The target was a Cenp-F N-terminal domain-containing centromere protein from teleost fish, possibly a single domain of it: MSASLSEETELIEKHEEILGRRAELLEQMESCREQQKIQRRQQLKECEAARLRNATLLQDLQKTEDRLRGRPLPHPNLLTLETRYWASVEEFIPAWERFLLGKGPHPAHSPGQPPRRAKQGLPPRPKPRTAR

The starting design was a minibinder of 66 residues: SLEIMIFIIRRFQKILLILAKKIANSEDMSPEIKEKILKSIKEILKKTEDMISELEKKIDEEEKNN

The two are predicted to dock like this:
């Protein structure tokens, strides 16, 4: 009689303990969900702020481009180099775009960097278009 | 020659501006990553402009000595 009554009391206490832990877990899950909502809203605000700053940055870069176009013509000896470089730039830009987006390997040649040449005392040559 | 160095640096600046426009117009890149790249390009353009200004001063000094 007394042992059976003690077993019932122990089971009731254990059941109440389990219910208490369940209630604590549910409260922790709800708190976690609320924190995730706040973080997502914060990330969206930061993303929109970055978009606005990017528009300003692009505007500043376009003003820089306008200044470059308004400069005097380059030295006549350099016009041939300019023609070669424009063709090379258009060839390499897609590879650089893929690399910066994380979708491709680092390009073997960077646009505008001099070729790897051991010879000194000469200006760097533009990369020729070897495919032709 | 100092003029050839300025020309090469100006070509590099034009390439950076082309890349910046392509990055700004990309739909596959987060705005935060775009911002880091565009800020880096802007900083490089400022540093190269300072280099060109120093080279132009040297050219002016050489012309005064003639």
């Amino acid at each position: 009689m007394s042992a059976s009554l003690s077993e019932e009391t122990e089971l009731i206490e254990k059941h109440e303990e389990i219910l208490g832990r369940r209630a604590e877990l549910l409260e922790q899950m709800e708190s976690c969900r609320e924190q995730q909502k706040i973080q997502r809203r914060q990330q969206l605000k930061e993303c929109e702020a970055a978009r606005l700053r990017n528009a300003t940055l692009l505007q500043d870069l376009q003003k820089t481009e306008d200044r470059l176009r308004g400069r005097p013509l380059p030295h006549p000896n350099l016009l041939t180099l300019e023609t070669r470089y424009w063709a090379s730039v258009e060839e390499f830009i897609p590879a650089w775009e893929r690399f910066l987006l994380g979708k491709g390997p680092h390009p073997a040649h960077s646009p505008g960097q001099p070729p790897r040449r051991a010879k000194q005392g000469l200006p760097p040559r533009p990369k020729p278009r070897t495919a032709r | 020659s100092l003029e050839i160095m300025i020309f090469i640096i100006r070509r590099f600046q034009k390439i950076l501006l082309i890349l910046a426009k392509k990055i700004a117009n990309s739909e596959d890149m987060s705005p935060e990553i775009k911002e880091k790249i565009l800020k880096s390009i802007k900083e490089i353009l400022k540093k190269t402009e300072d280099m060109i200004s120093e080279l132009e001063k040297k050219i002016d000094e050489e012309e005064k000595n003639n």

The site spanned two helical stretches of the target and the loop between them. One stretch offered L57, L58, L61 and L68 among charged residues such as R53, D60 and E65. The other presented Y85, W86, V89, I93, W96 and L100, bordered by the acids E82, E90 and E97. The binder laid its first helix against both stretches and its second mainly along the former.

Every structure and every effect on binding described here came from a computational model's assessment of the interface, and none was measured. Each candidate carried substitutions in the binder and was compared with the reference, the best design up to that point.

The first candidate combined L19→V, P31→W and E35→S. Binder L19 had touched target I93, while in the second helix P31 had rested on target C47, A50 and R51, and E35 had paired with target R53. The set was predicted to impair binding. No reliable pose emerged, so the loss of a salt bridge and of a compact proline contact was only a plausible explanation.

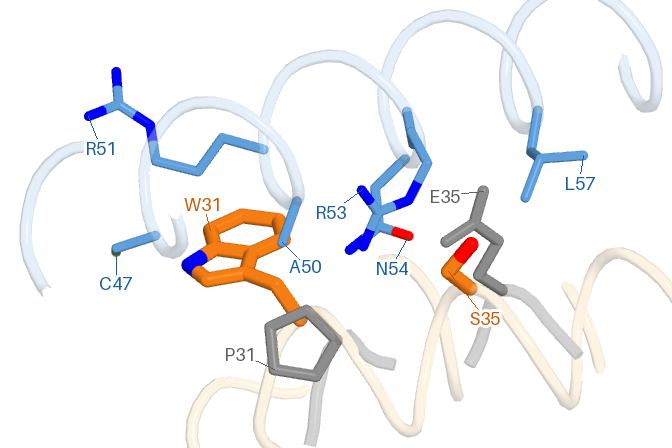
P31→W and E35→S near target C47, A50, R51 and R53, with old side chains in gray, new ones in orange and target residues in blue. These views use one predicted model apiece and draw its polar contacts as dashes; the text follows the consensus of the predictions, so the two can differ.

F7→L, R11→I and I18→K all lay in the first helix. F7 had contacted target P74, L78, L81 and E82; R11, target E82, Y85 and W86; and I18, target W86. This candidate was expected to be a far stronger binder and became the reference. L7 and I11 kept subsets of the old contacts, while K18 lay across target W86 and I93 and formed a salt bridge with E90. Binder R10 also gained hydrogen bonds to the target loop's backbone, and binder K14 paired with target E82. Lysine probably suited position 18 because its methylenes could cover nonpolar surface while its charge reached an acid.

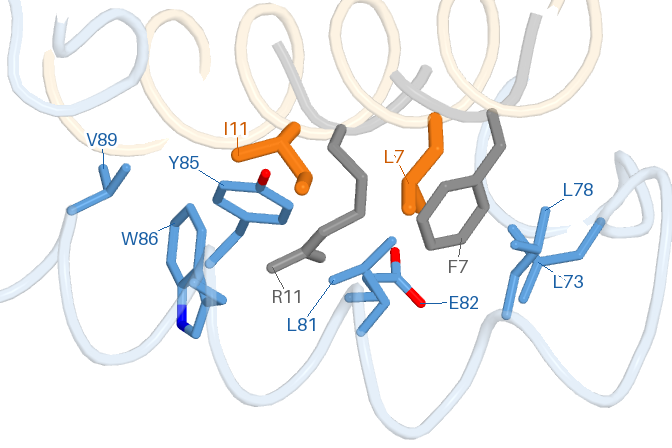
F7→L and R11→I beside target L81, E82, Y85 and W86.

Next came L17→F, L38→F and K58→M. L17 had sat against target L61 and E65, and L38 against target N54 and L57; K58 had no lasting partner. The combination was predicted to be very harmful, and the binder could not be placed with confidence. Crowding by one or both rings was possible, but no single substitution could be blamed.

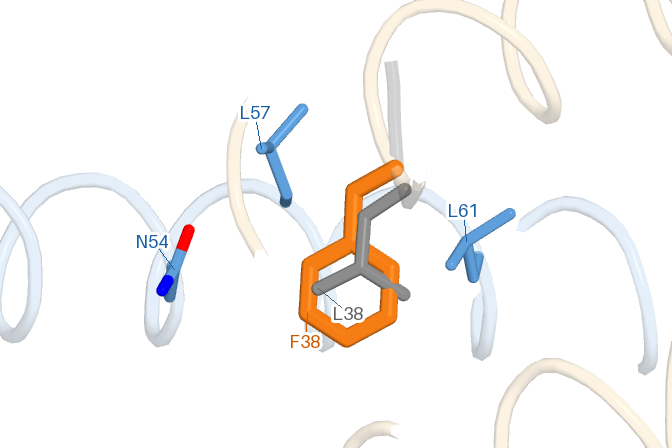
L38→F, laid onto the earlier design's pose, with target N54, L57 and L61.

Another candidate carried R10→Q, I11→R and E43→N. R10 had hydrogen-bonded to the backbone of target R71 and P72 and touched L73, I11 had met target E82 and Y85, and E43 had made no regular contact. Binding was predicted to be severely impaired. With no dependable pose, the cause could only be inferred: a weakened hold on the loop, a charge returned to an aromatic surface, or both.

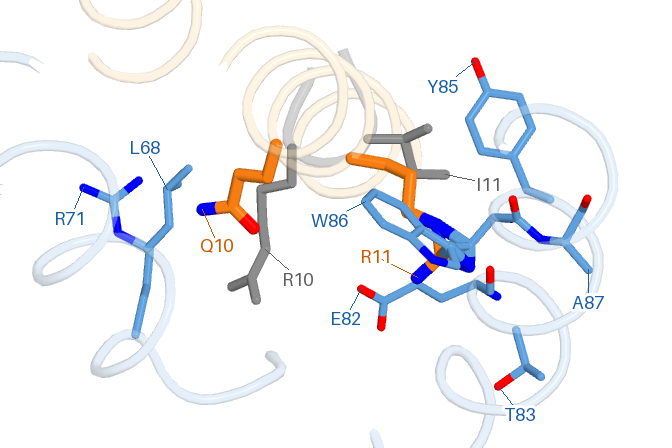
I11→R and R10→Q among target L68, R71, E82, Y85 and W86.

R10→Q was then paired with K42→L, altering the same loop contact and a second-helix lysine that had formed a salt bridge with target D60. The result was expected to be a weaker binder. Q10 only grazed the loop, and L42 lay against target L57, D60 and L61. The added nonpolar contact apparently did not repay the lost hydrogen bonds and ion pair.

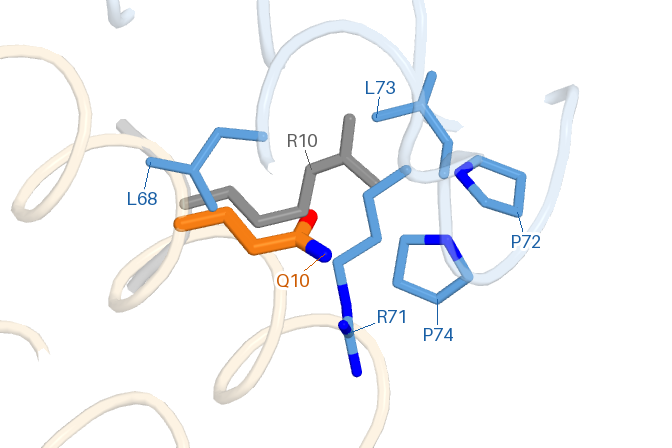
R10→Q beside target L68, R71, P72, L73 and P74.

K18→R, P31→D and E63→D followed. K18 had engaged target W86, E90 and I93, P31 had nestled against target C47, A50 and R51, and E63 had no steady partner. Together the substitutions were predicted to be harmful. R18 reproduced the lysine's contacts, whereas D31 kept only a backbone hydrogen bond to target N54. Loss of the proline's packing was the most visible possible cause.

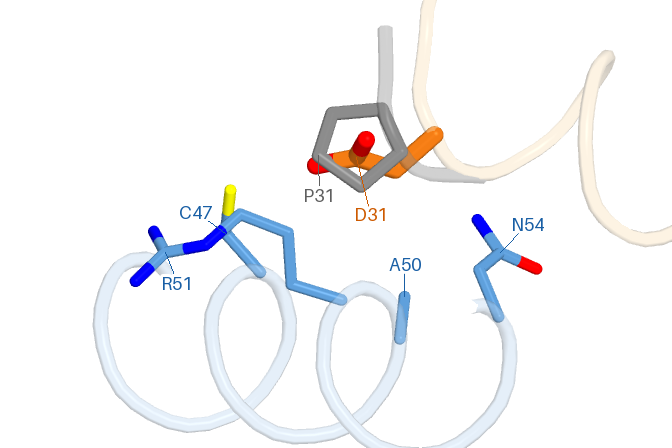
P31→D with target C47, A50, R51 and N54.

I23→D and S26→L fell near the turn between the binder's helices, where I23 had touched target L100 and S26 had just brushed target L101. The pair was predicted to impair binding greatly. No trustworthy pose was obtained, although an aspartate facing a leucine would likely have shed water without finding a polar partner.

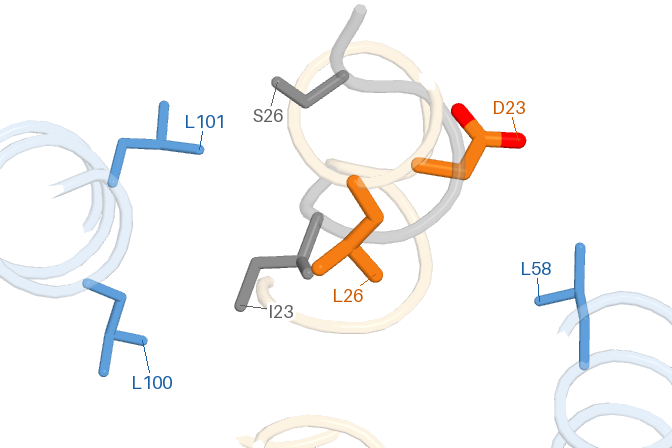
I23→D and S26→L, laid onto the earlier design's pose, near target L58, L100 and L101.

In the candidate with L7→I and I15→E, the old leucine had contacted target L81 and E82, and the old isoleucine target W86 and V89. A weaker binder was expected. I7 added target L78, but E15 left both former partners for target I93, and binder R10 lost its bond to the backbone of target R71. A carboxylate probably fitted poorly on so hydrophobic a patch.

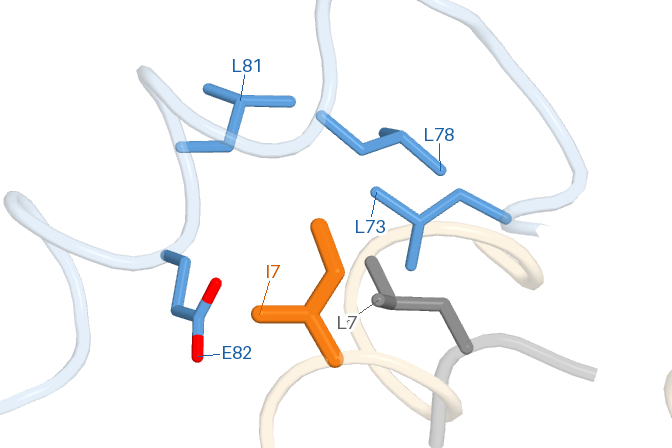
L7→I among target L73, L78, L81 and E82.

I9→Y, I15→M and L38→F involved both helices. I9 had lacked a stable contact, I15 had rested on target W86 and V89, and L38 on target N54 and L57. These substitutions were predicted to improve binding, and all three passed into the reference. M15 touched target V89 and I93, F38 extended the leucine's reach to target L58 and L61, and Y9 merely skimmed target R116. Fuller hydrophobic coverage was the likely benefit. Since F38 was accommodated here, suspicion for its earlier setback fell more on the accompanying L17→F.

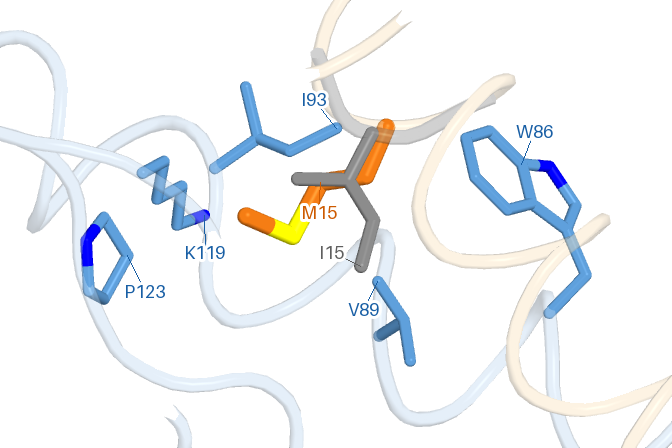
I15→M beside target W86, V89 and I93.

I11→R, I15's replacement M15→E, and K42→L were then made together. I11 had by now contacted target E82, Y85, W86 and V89, M15 target V89 and I93, and K42 target D60. The candidate was expected to be a much weaker binder. The pose shifted, leaving R11 with only target W86 and E15 with only target I93, while L42 again traded a salt bridge for nonpolar contacts. Two charges in the first helix's hydrophobic face had probably unseated it.

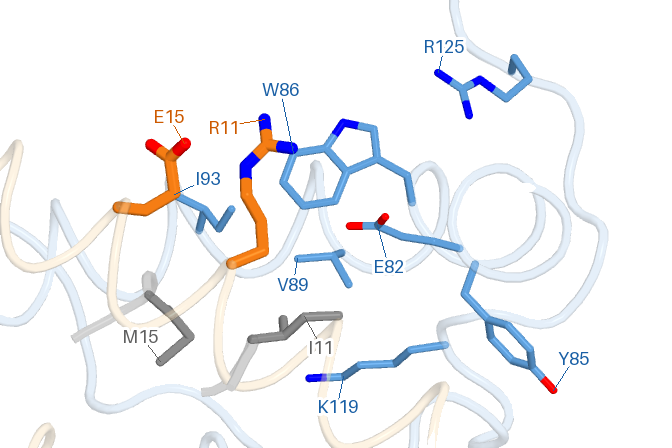
I11→R and M15→E with target E82, Y85, W86, V89 and I93.

I4→M and I8→M lay near the binder's N-terminus, where I4 had no consistent partner and I8 scarcely reached target Y85. The pair was predicted to be helpful and was carried into the reference. In a shifted pose, M4 met target L81 and M8 target Q113. Binder F12 gained target W96, and binder M15 sat among target V89, F92, I93, W96 and P111. The longer, unbranched side chains may have let the whole helix settle more closely.

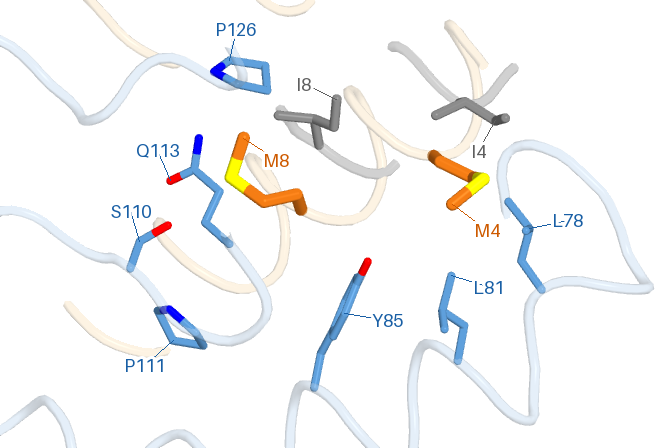
I8→M and I4→M near target L81, Y85, P111 and Q113.

The following candidate bore K18→R, I23→V and E49→I. K18 had bridged to target E90 across W86 and I93, I23 had touched target E97, and E49 had paired with target R71. The set was predicted to be strongly harmful. R18 again preserved the lysine's interactions, but V23 lost steady contact and I49 hardly reached target T64. The missing ion pair and shortened side chain seemed the likelier causes, though arginine was not cleared.

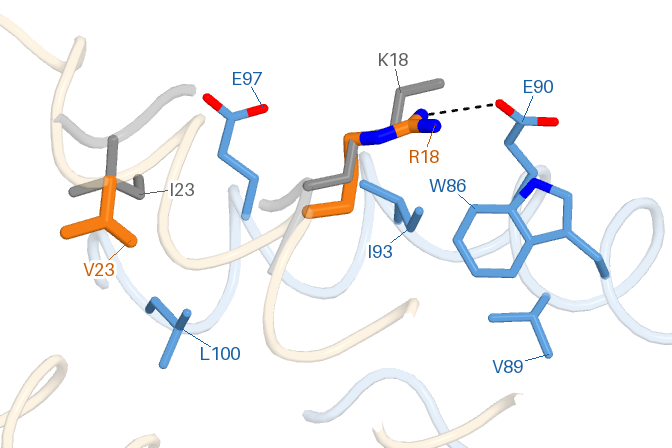
K18→R and I23→V with target W86, E90, I93, E97 and L100.

M8→F, I11→R and F38→L came next. M8 had contacted target Q113; I11, target Y85, W86 and P111; and F38, target N54, L57, L58 and L61. They were predicted to impair binding sharply. As the pose moved, F8 spread over target V89, F92 and Q113 to P115, R11 formed a salt bridge with target E90, and L38 gave up target L58 and L61. Binder K14 also parted from target E82. The new contacts apparently could not replace those they displaced.

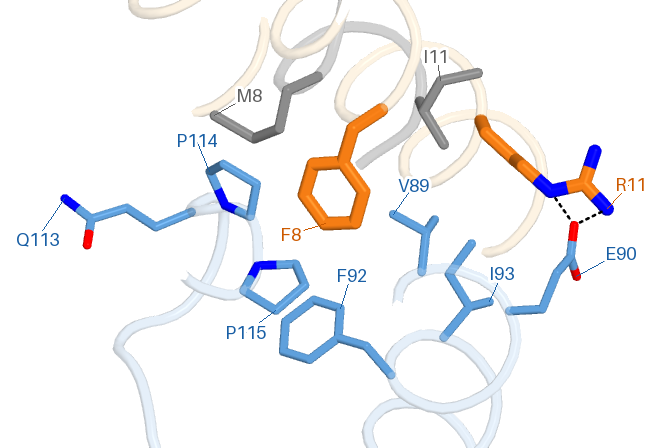
M8→F and I11→R among target V89, E90, F92, I93 and Q113.

M8→L and M15→Y were combined with K34→Q. M8 had touched target Q113, M15 had occupied the cluster around target F92 and W96, and K34 had lightly brushed target N54. This was expected to be a far weaker binder. Q34 gained a hydrogen bond to target N54, but L8 made only glancing contacts and Y15 lost target F92 and P111. A rigid ring perhaps followed that uneven surface less well than methionine.

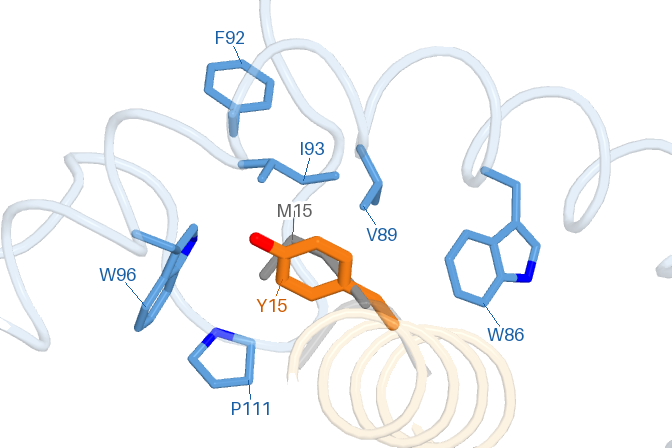
M15→Y beside target V89, F92, I93, W96 and P111.

A further candidate contained Y9→I, K18→I and E35→D. Y9 had only grazed target R125, whereas K18 and E35 had held salt bridges to target E90 and R53, respectively. The substitutions were predicted to be highly harmful. The binder adopted a different pose, with I18 lacking a regular partner and D35 close to the like charge of target E65. The two ion pairs may have helped fix the register of the helices.

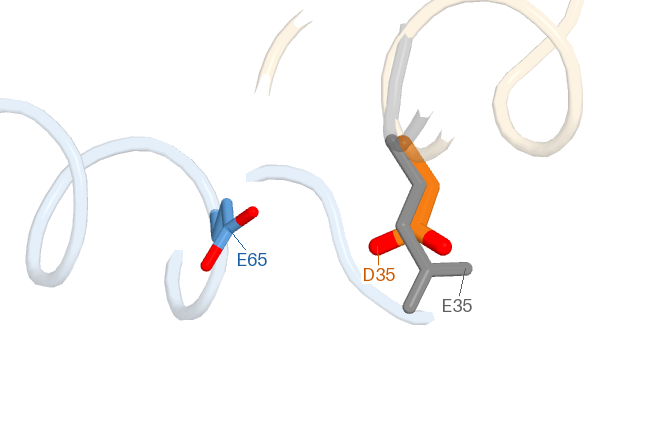
E35→D near target E65, with the old binder laid onto the new pose.

Y9→I, R10→Q and I11→R altered consecutive positions. Y9 had been marginal, R10 had lain against target L68 and R71 while bonding to the backbone of P72, and I11 had covered target Y85, W86 and P111. Binding was predicted to be greatly impaired. I9 and Q10 made only faint contacts, and R11 paired with target E82 as binder K14 lost that partner. The arginine seemed merely to take over an existing salt bridge while the hold on the loop was surrendered.

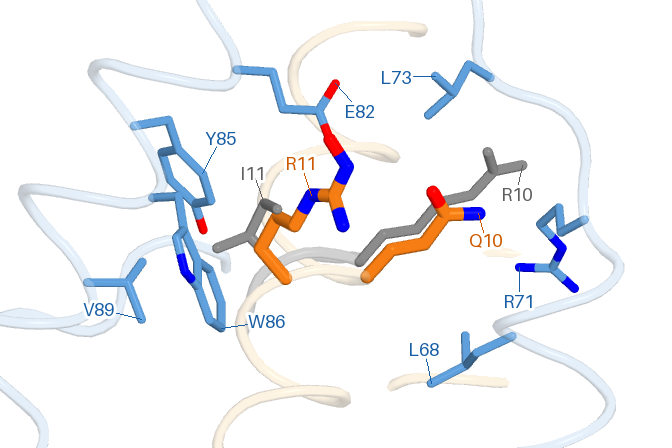
I11→R and R10→Q with target L68, R71, E82, Y85 and W86.

I6→D, L7→W and L19→N each replaced an aliphatic residue of the first helix. I6 had touched target P74; L7, target L78, L81, E82 and Y85; and L19, target W96 and E97. A much weaker binder was expected, and its position on the target remained uncertain. Polar groups at two packing positions, a bulky indole at the third, or both could have been responsible.

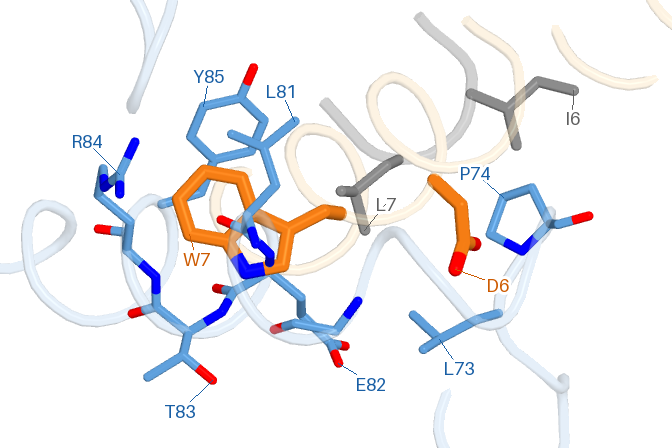
L7→W and I6→D, laid onto the earlier design's pose, near target P74, L81, E82 and Y85.

The best design overall was the reference established by I4→M and I8→M, which also retained F7→L, I9→Y, R11→I, I15→M, I18→K and L38→F. Its interface was modelled with confidence, and it was expected to be a far stronger binder than the start. Its sequence was: SLEMMILMYRIFQKMLLKLAKKIANSEDMSPEIKEKIFKSIKEILKKTEDMISELEKKIDEEEKNN

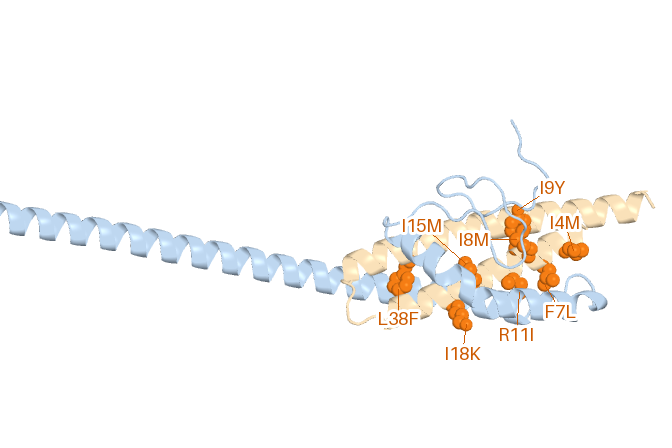
The whole final complex, with the target in pale blue, the binder in pale orange and side chains that differ from the start as orange spheres.

Because substitutions always came in groups, preferences at single positions remained inferences. The predictions favored a first helix with an aliphatic face: L7 against target L78 and L81, I11 against target Y85 and W86, and a flexible M15 among target V89, F92, I93 and W96. Methionines at binder positions 4 and 8 and nonpolar residues at 6, 12, 17, 19 and 23 extended that face. On the second helix, they favored a compact P31 against target C47 and A50, and F38 across target L57, L58 and L61.

Around this core, the predictions favored long charged side chains with specific partners: binder R10 with the target loop's backbone, K14 with target E82, K18 with target E90, E35 with target R53, K42 with target D60 and E49 with target R71. They disfavored candidates with arginine at binder position 11, glutamine at 10, acids at the packing positions 6, 15, 23 and 31, or large rings at 7, 15 and 17. Candidates that exchanged a bordering salt bridge for a hydrophobic residue were also consistently predicted to bind more weakly.